# Side-chain preferences of a nanobody against Paenibacillus Hfq

The target is Hfq, a bacterial RNA-binding protein, here from Paenibacillus. Its site consists mainly of strand residues I28, A32, I34, L47 and K54 through Y59, together with loop residues N30, K52 and S53 and the helical A62. All structures and binding outcomes described here come from computation rather than measurement.

Target sequence: MAPTKAELIQDRRLNTLRKNRAICTIIIMNGARIKGTIDAFDKFVVLIRESKSKQYLIYKHAISTIVTDTAVEFDS

Starting nanobody (VHH) sequence: QVQLVESGGGLVQAGGSLRLSCAASGATRGIKMMTWFRQAPGKEREFVAAVNLKDGSTTYLPSVKGRFTISRDNAKNTVYLQMSSLKPEDTAVYYCGGLAPVPGSLLVEIIYWGQGTQVTVSS

Predicted starting complex, target first:
């Protein structure tokens, strides 16, 4: 299946956050908040790290929004 | 809160055997899968083996299949990796991982990691 424009934009934003090691808060559709840095992602999931001993695996379609508190250059 | 502690690593000659242990403590009832990963210096962490704690099924990295066996002791909350016919390329820090659900979410999972145990296989 070909990705939509929205999916391509999301992947670009995720990759920028991952490369910059930006501290993010991922807000889930149910209201839960998960804070950490993005280690990896693929078409379906995002892997966010809270600490050396703890990560979260989050299905992309469960994500409502991704917020960062720091000024981070997105894209390129 | 779950803590995972690996043990059993060490120095062994090629062709030898080691048994790694991963002791789980804390809120372990929610863990649905236990894994072993390894990381050699300068390389990415590599999947080695997994056991599904619900049905007992196992999965292995092809290069270790037939040489490594993952198993569990439910009474001790411990998972093992029996390593046989060890090769110098098996040299790495071995990490135990545990996969658990987040309460209230079907689409978010927690991955717990231990501190690692060093395995060195000399030729």

Residues are numbered sequentially along each chain, not by an antibody scheme. The starting binder lays its CDR3 alongside a target strand, with backbone hydrogen bonds from binder L107, E109, I111 and framework W113 to target Y59, L57, Q55 and S53, respectively. Each candidate changes the working design, meaning the best design so far, and is compared with it.

## The paired CDR3 strand

With I111Q, predicted binding is much weaker. Binder I111 pairs its backbone with target Q55 and packs against target L57, whereas the glutamine variant has no reliable docked structure. Glutamine could in principle form the same backbone bond, so the loss may reflect the removal of a hydrophobic, β-branched side chain well suited to a strand.

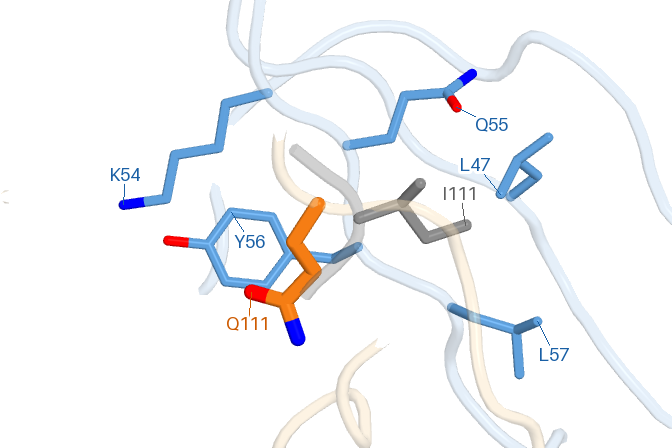
I111Q, overlaid on the earlier design's pose near target Q55 and L57, with the old side chain gray, the new one orange and target residues blue. Here and below, any dashes link polar atoms that lie close in one sampled model; only those that persist from model to model count as bonds in the text.

V108M is disfavored by the calculation. Binder V108 sits against a hydrophobic patch formed by target I28, I34, Y56 and I58, and with methionine the binder cannot be placed with confidence. Methionine is also nonpolar, which suggests that its greater length or flexibility is the difficulty.

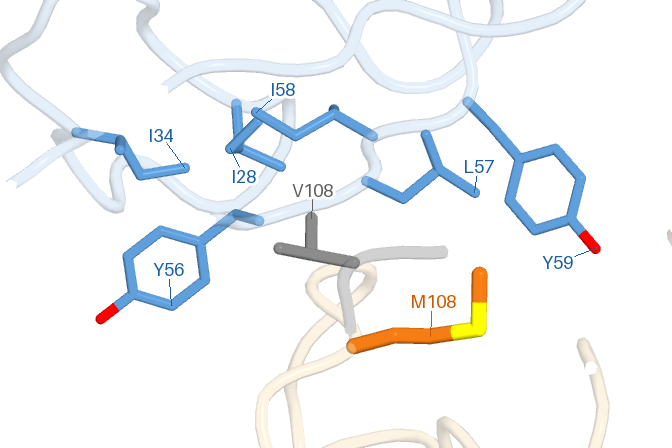
V108M beside target I28, I34, Y56 and I58.

The pair L107I/I110L ranks far worse. Binder L107 bonds to the backbone of target Y59 and packs on Y59, H61 and A62, while binder I110 rests on target K54 and Y56. The variant yields no dependable pose. Both changes only move a side-chain branch, so shape appears to matter, although their effects cannot be separated here. The starting sequence remains the working design.

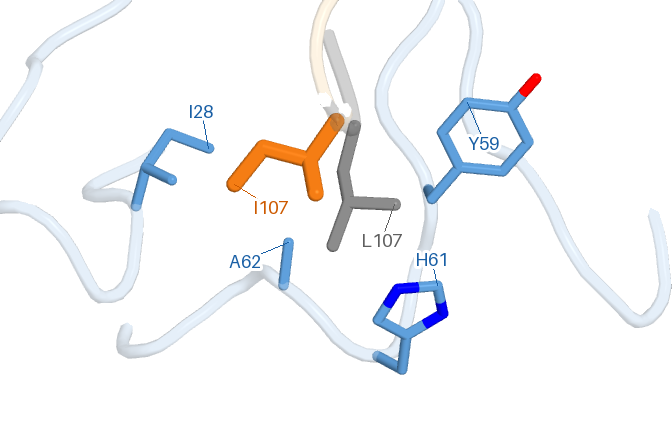
L107I beside target I28, Y59, H61 and A62.

## The region around N30 and the hydrophobic patch

D55S/L106P gives a predicted gain. Neither binder position, 55 in CDR2 or 106 in CDR3, has a steady target contact before or after, but neighboring binder S105 acquires a hydrogen bond to target N30. Proline restricts the backbone and may set the loop in a suitable shape, though removal of the aspartate's charge could also contribute. Both changes enter the working design.

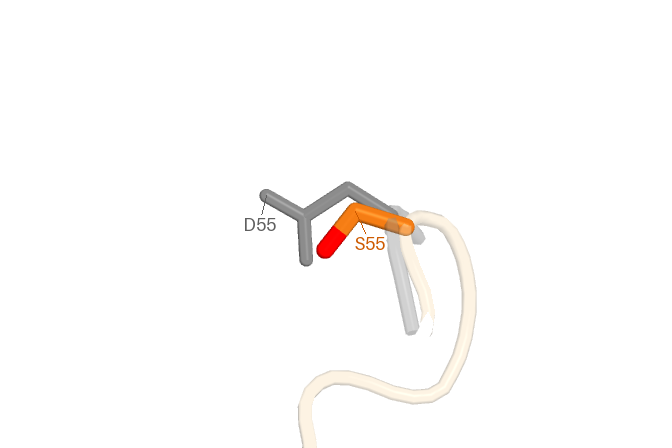
D55S, with no target residue close enough to be drawn.

Predicted affinity falls sharply with V108W. In the working design, the valine packs on target I28, I34 and I58, and its replacement by tryptophan leaves the binding mode unresolved. Together with the methionine result, this suggests that the patch has room for a compact side chain but little more.

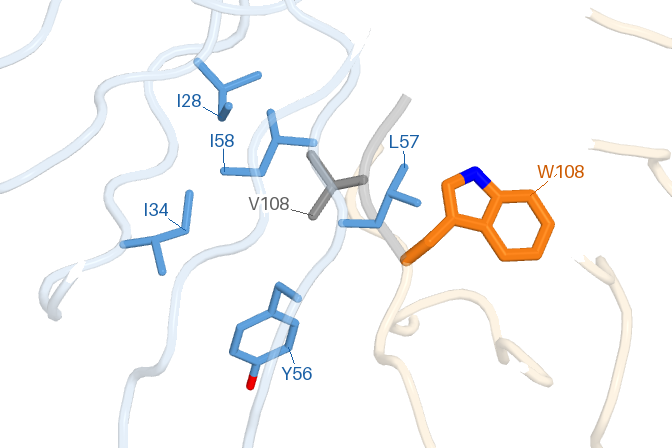
V108W beside target I28, I34, Y56 and I58.

G104H leaves predicted binding about the same. Binder G104 hydrogen-bonds to target N30 through its backbone, and histidine keeps that bond without adding a contact. Glycine's flexibility thus seems unnecessary here, but the change offers no advantage and is not kept.

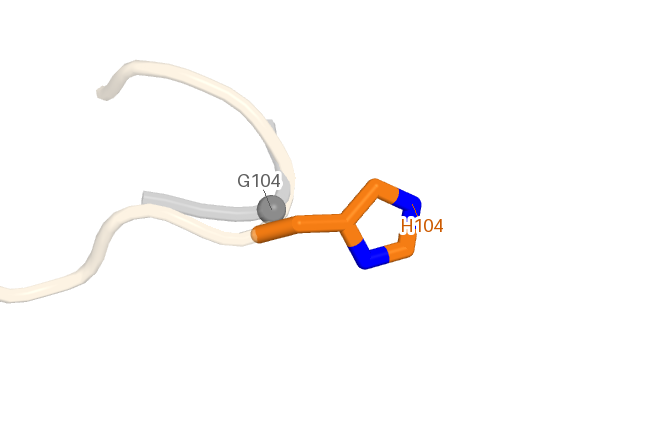
G104H, with no target residue near enough to appear.

## The L57 contact and its surroundings

E109L is favored by the calculation. Glutamate and leucine at this binder position both pair with the backbone of target L57, and no new contact accounts for the gain. One plausible reason is that an uncharged side chain is easier to accommodate beside the hydrophobic L57 than a carboxylate, which prefers to stay hydrated. L109 is carried forward.

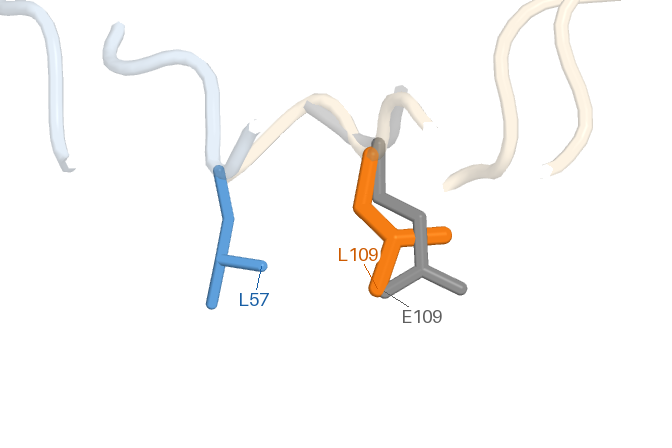
E109L next to target L57.

R29S has no appreciable effect on the ranking. This CDR1 position makes no lasting contact with the target as either arginine or serine, consistent with its charge mattering little. The working design keeps R29.

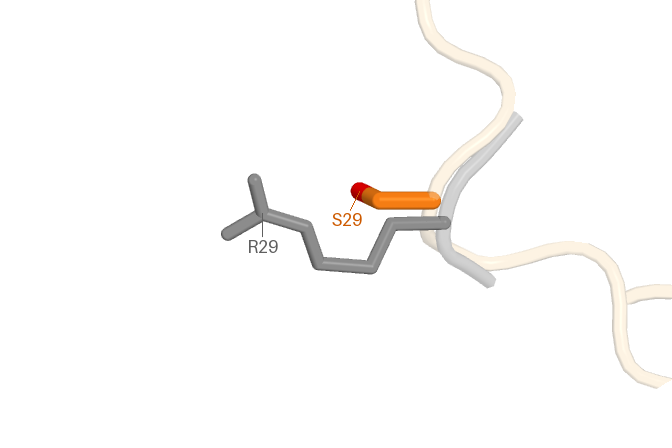
R29S, with no target residue within drawing range.

S105P/I111Y brings a large predicted loss. Binder P105 packs on target A32 but gives up the serine's hydrogen bond to target N30, and the bond from binder G104 to N30 also disappears. Binder Y111 keeps its backbone pairing with target Q55 but no longer packs on target L57, which binder L109 now contacts. A second consecutive proline may distort the turn, or tyrosine may fit less well than isoleucine. Either could explain the result, and neither change is kept.

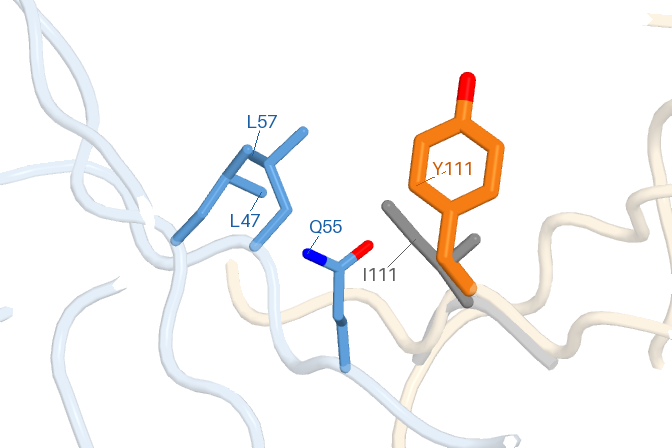
I111Y beside target L47, Q55 and L57.

## The contacts at Y59 and Y56

L107I on its own ranks far worse. Leucine bonds to the backbone of target Y59 and packs on Y59 and A62, whereas isoleucine retains only the A62 contact. Binder V108 gains packing on target Y56, evidently without compensating. Isoleucine branches directly beside the backbone, which may prevent this end of the strand from pairing.

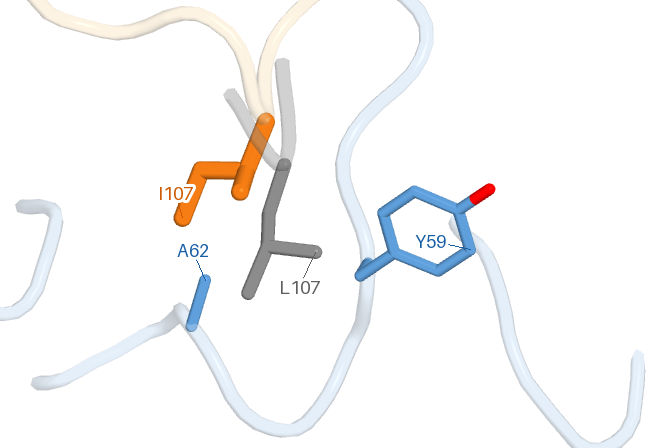
L107I next to target Y59 and A62.

With V102F, predicted binding is stronger. Binder V102 only grazes target Y56, while phenylalanine reaches across target A32, I34 and Y56. The ring probably covers nonpolar surface that valine is too short to reach.

Other contacts shift as well. Binder L109 packs on target L57 in place of binder I111, binder V108 leaves target I34, and binder S105 loses its bond to target N30. That bond is therefore not required for a favorable prediction. F102 joins the working design.

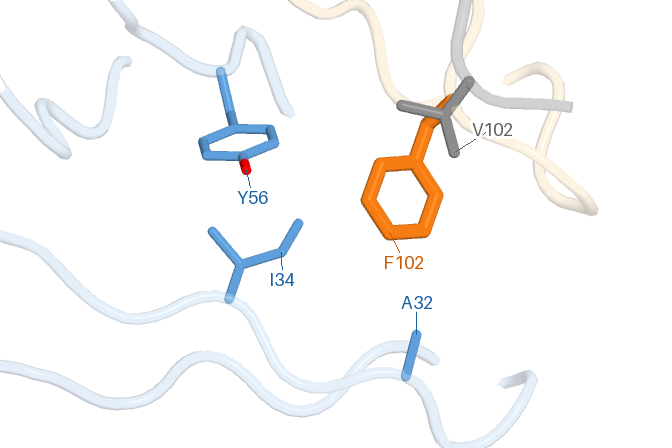
V102F beside target A32, I34 and Y56.

K54G makes essentially no difference to predicted affinity. This lysine belongs to the binder's CDR2 and is distinct from target K54. Neither it nor the glycine engages the target steadily, and the lysine is retained.

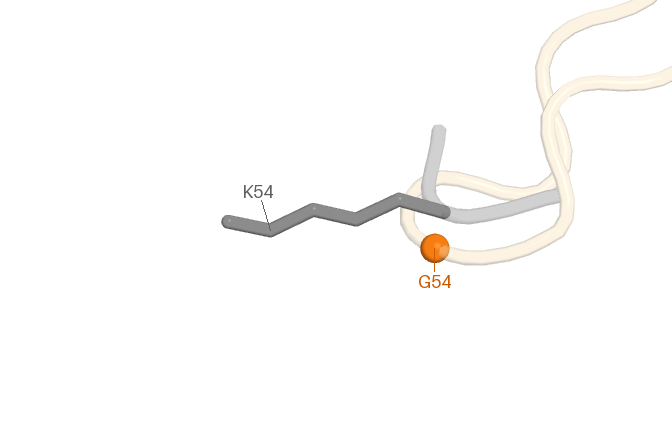
Binder K54G, with no target residue close enough to be shown.

L107I, now in the design carrying F102, is disfavored by the calculation. As before, isoleucine keeps the contact with target A62 but loses both the backbone bond and the packing at target Y59. The recurrence in a different background supports a local problem with side-chain shape, and L107 stays.

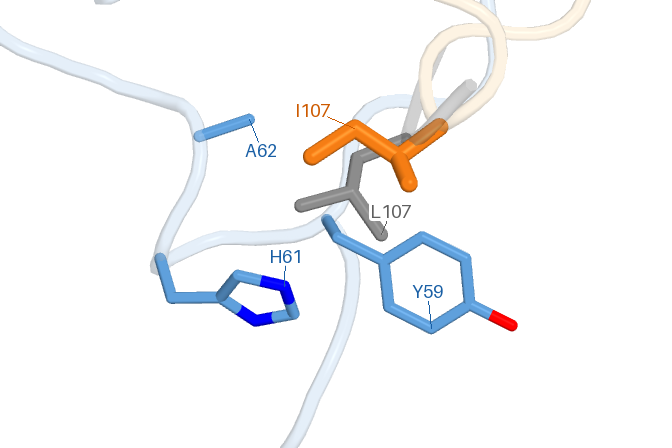
L107I beside target Y59, H61 and A62.

## The two ends of the CDR3 strand

Predicted affinity falls with S105Y/Y112N. Binder S105 lies only lightly against target I28 and N30, whereas tyrosine packs on both and on target A62. Meanwhile, binder G104 loses its bond to target N30 and binder F102 loses contact with target I34, so the added bulk may displace the turn. At binder position 112, asparagine merely brushes target S53 and K54, where tyrosine packs on K54. The loss cannot be assigned to either change, and both are discarded.

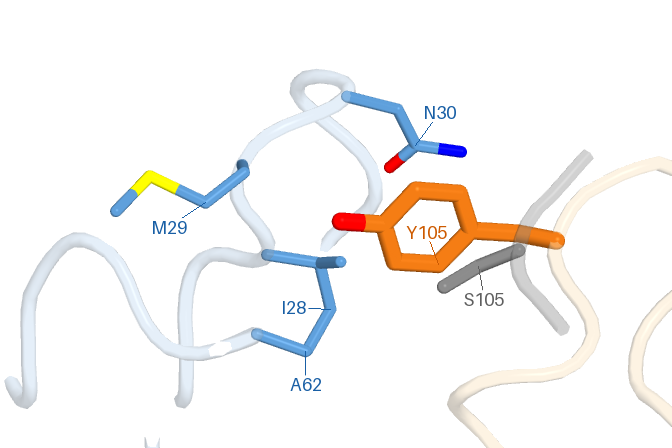
S105Y beside target I28, M29, N30 and A62.

L107R/L109Y ranks about level with the working design. Binder R107 preserves the backbone bond and packing at target Y59, and exchanges the A62 contact for packing and a hydrogen bond with target H61. Binder Y109, like leucine, pairs with and packs on target L57. Arginine shares leucine's lack of a β-branch, which fits the explanation offered for L107I, and tyrosine keeps position 109 uncharged. Opposing effects could be hidden within the pair, which is not adopted.

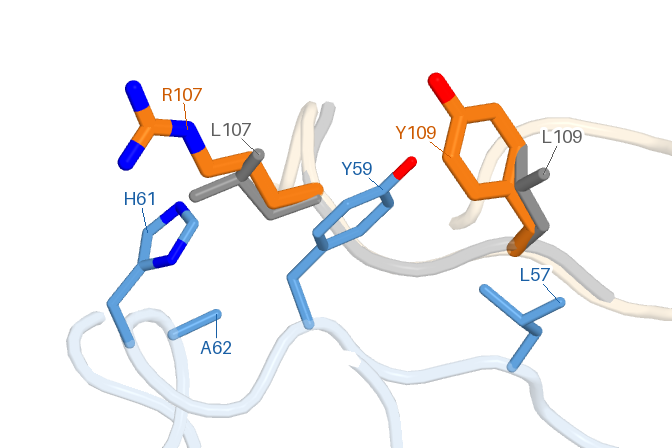
L107R and L109Y beside target L57, Y59, H61 and A62.

S105D produces a predicted loss. Like serine, aspartate makes only glancing contact with target I28 and N30, and it also skims target A62. These contacts do not explain the outcome, although a charge near a largely nonpolar surface may be costly. Serine is retained.

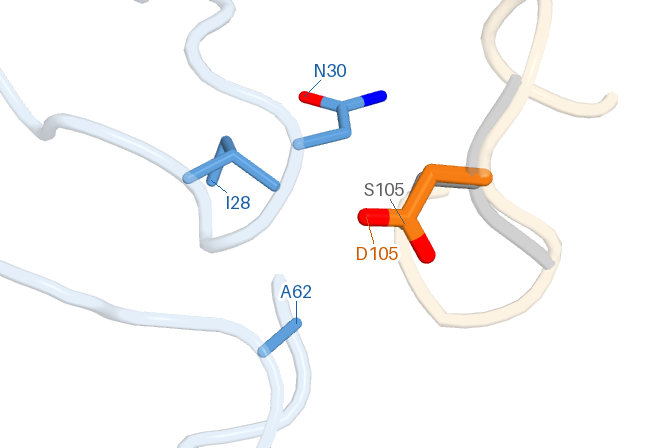
S105D beside target I28, N30 and A62.

For Y112W, predicted binding is essentially unchanged. Both aromatic residues pack on target K54, probably along its aliphatic portion, and the larger ring finds no additional partner. The working design keeps Y112.

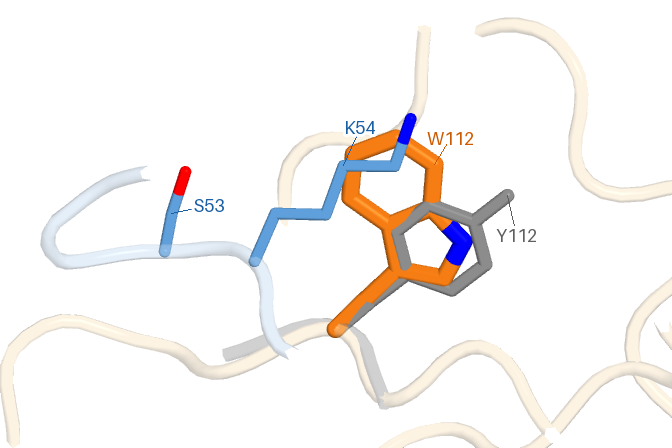
Y112W next to target S53 and K54.

## The resulting interface

The best design carries D55S/V102F/L106P/E109L. It ranks far better than the starting nanobody, and its interface is predicted with confidence.

Final sequence: QVQLVESGGGLVQAGGSLRLSCAASGATRGIKMMTWFRQAPGKEREFVAAVNLKSGSTTYLPSVKGRFTISRDNAKNTVYLQMSSLKPEDTAVYYCGGLAPFPGSPLVLIIYWGQGTQVTVSS

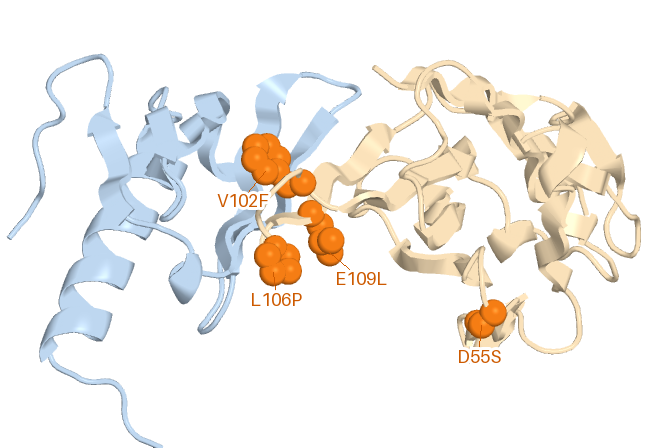
The whole final complex, with the target pale blue, the binder pale orange and the side chains that differ from the start as orange spheres.

The predictions favor a binder that extends the target's sheet, with positions 107, 109, 111 and 113 paired to the backbones of target Y59, L57, Q55 and S53. Binder G104 adds a backbone bond to target N30, and binder W113 a hydrogen bond to target Q55. Binder I110 and Y112 cover target K54, with I110 also resting on target Y56.

Among binder side chains, the calculation prefers an aromatic ring at 102 over target A32, I34 and Y56, and a compact valine at 108 against target I28 and I58. It favors leucine over glutamate at 109 and isoleucine over glutamine at 111. Position 107 appears to need a residue without a β-branch, and either tyrosine or tryptophan serves at 112. In the turn, small, neutral S105 is the best-supported choice, while P106 is favored in combination with S55 but is not tested alone.

The changes that the predictions advise against are isoleucine at 107, larger side chains at 108, glutamine at 111 and aspartate at 105. Proline or tyrosine at 105, leucine at 110, tyrosine at 111 and asparagine at 112 also warrant caution, although each appears only within a disfavored pair.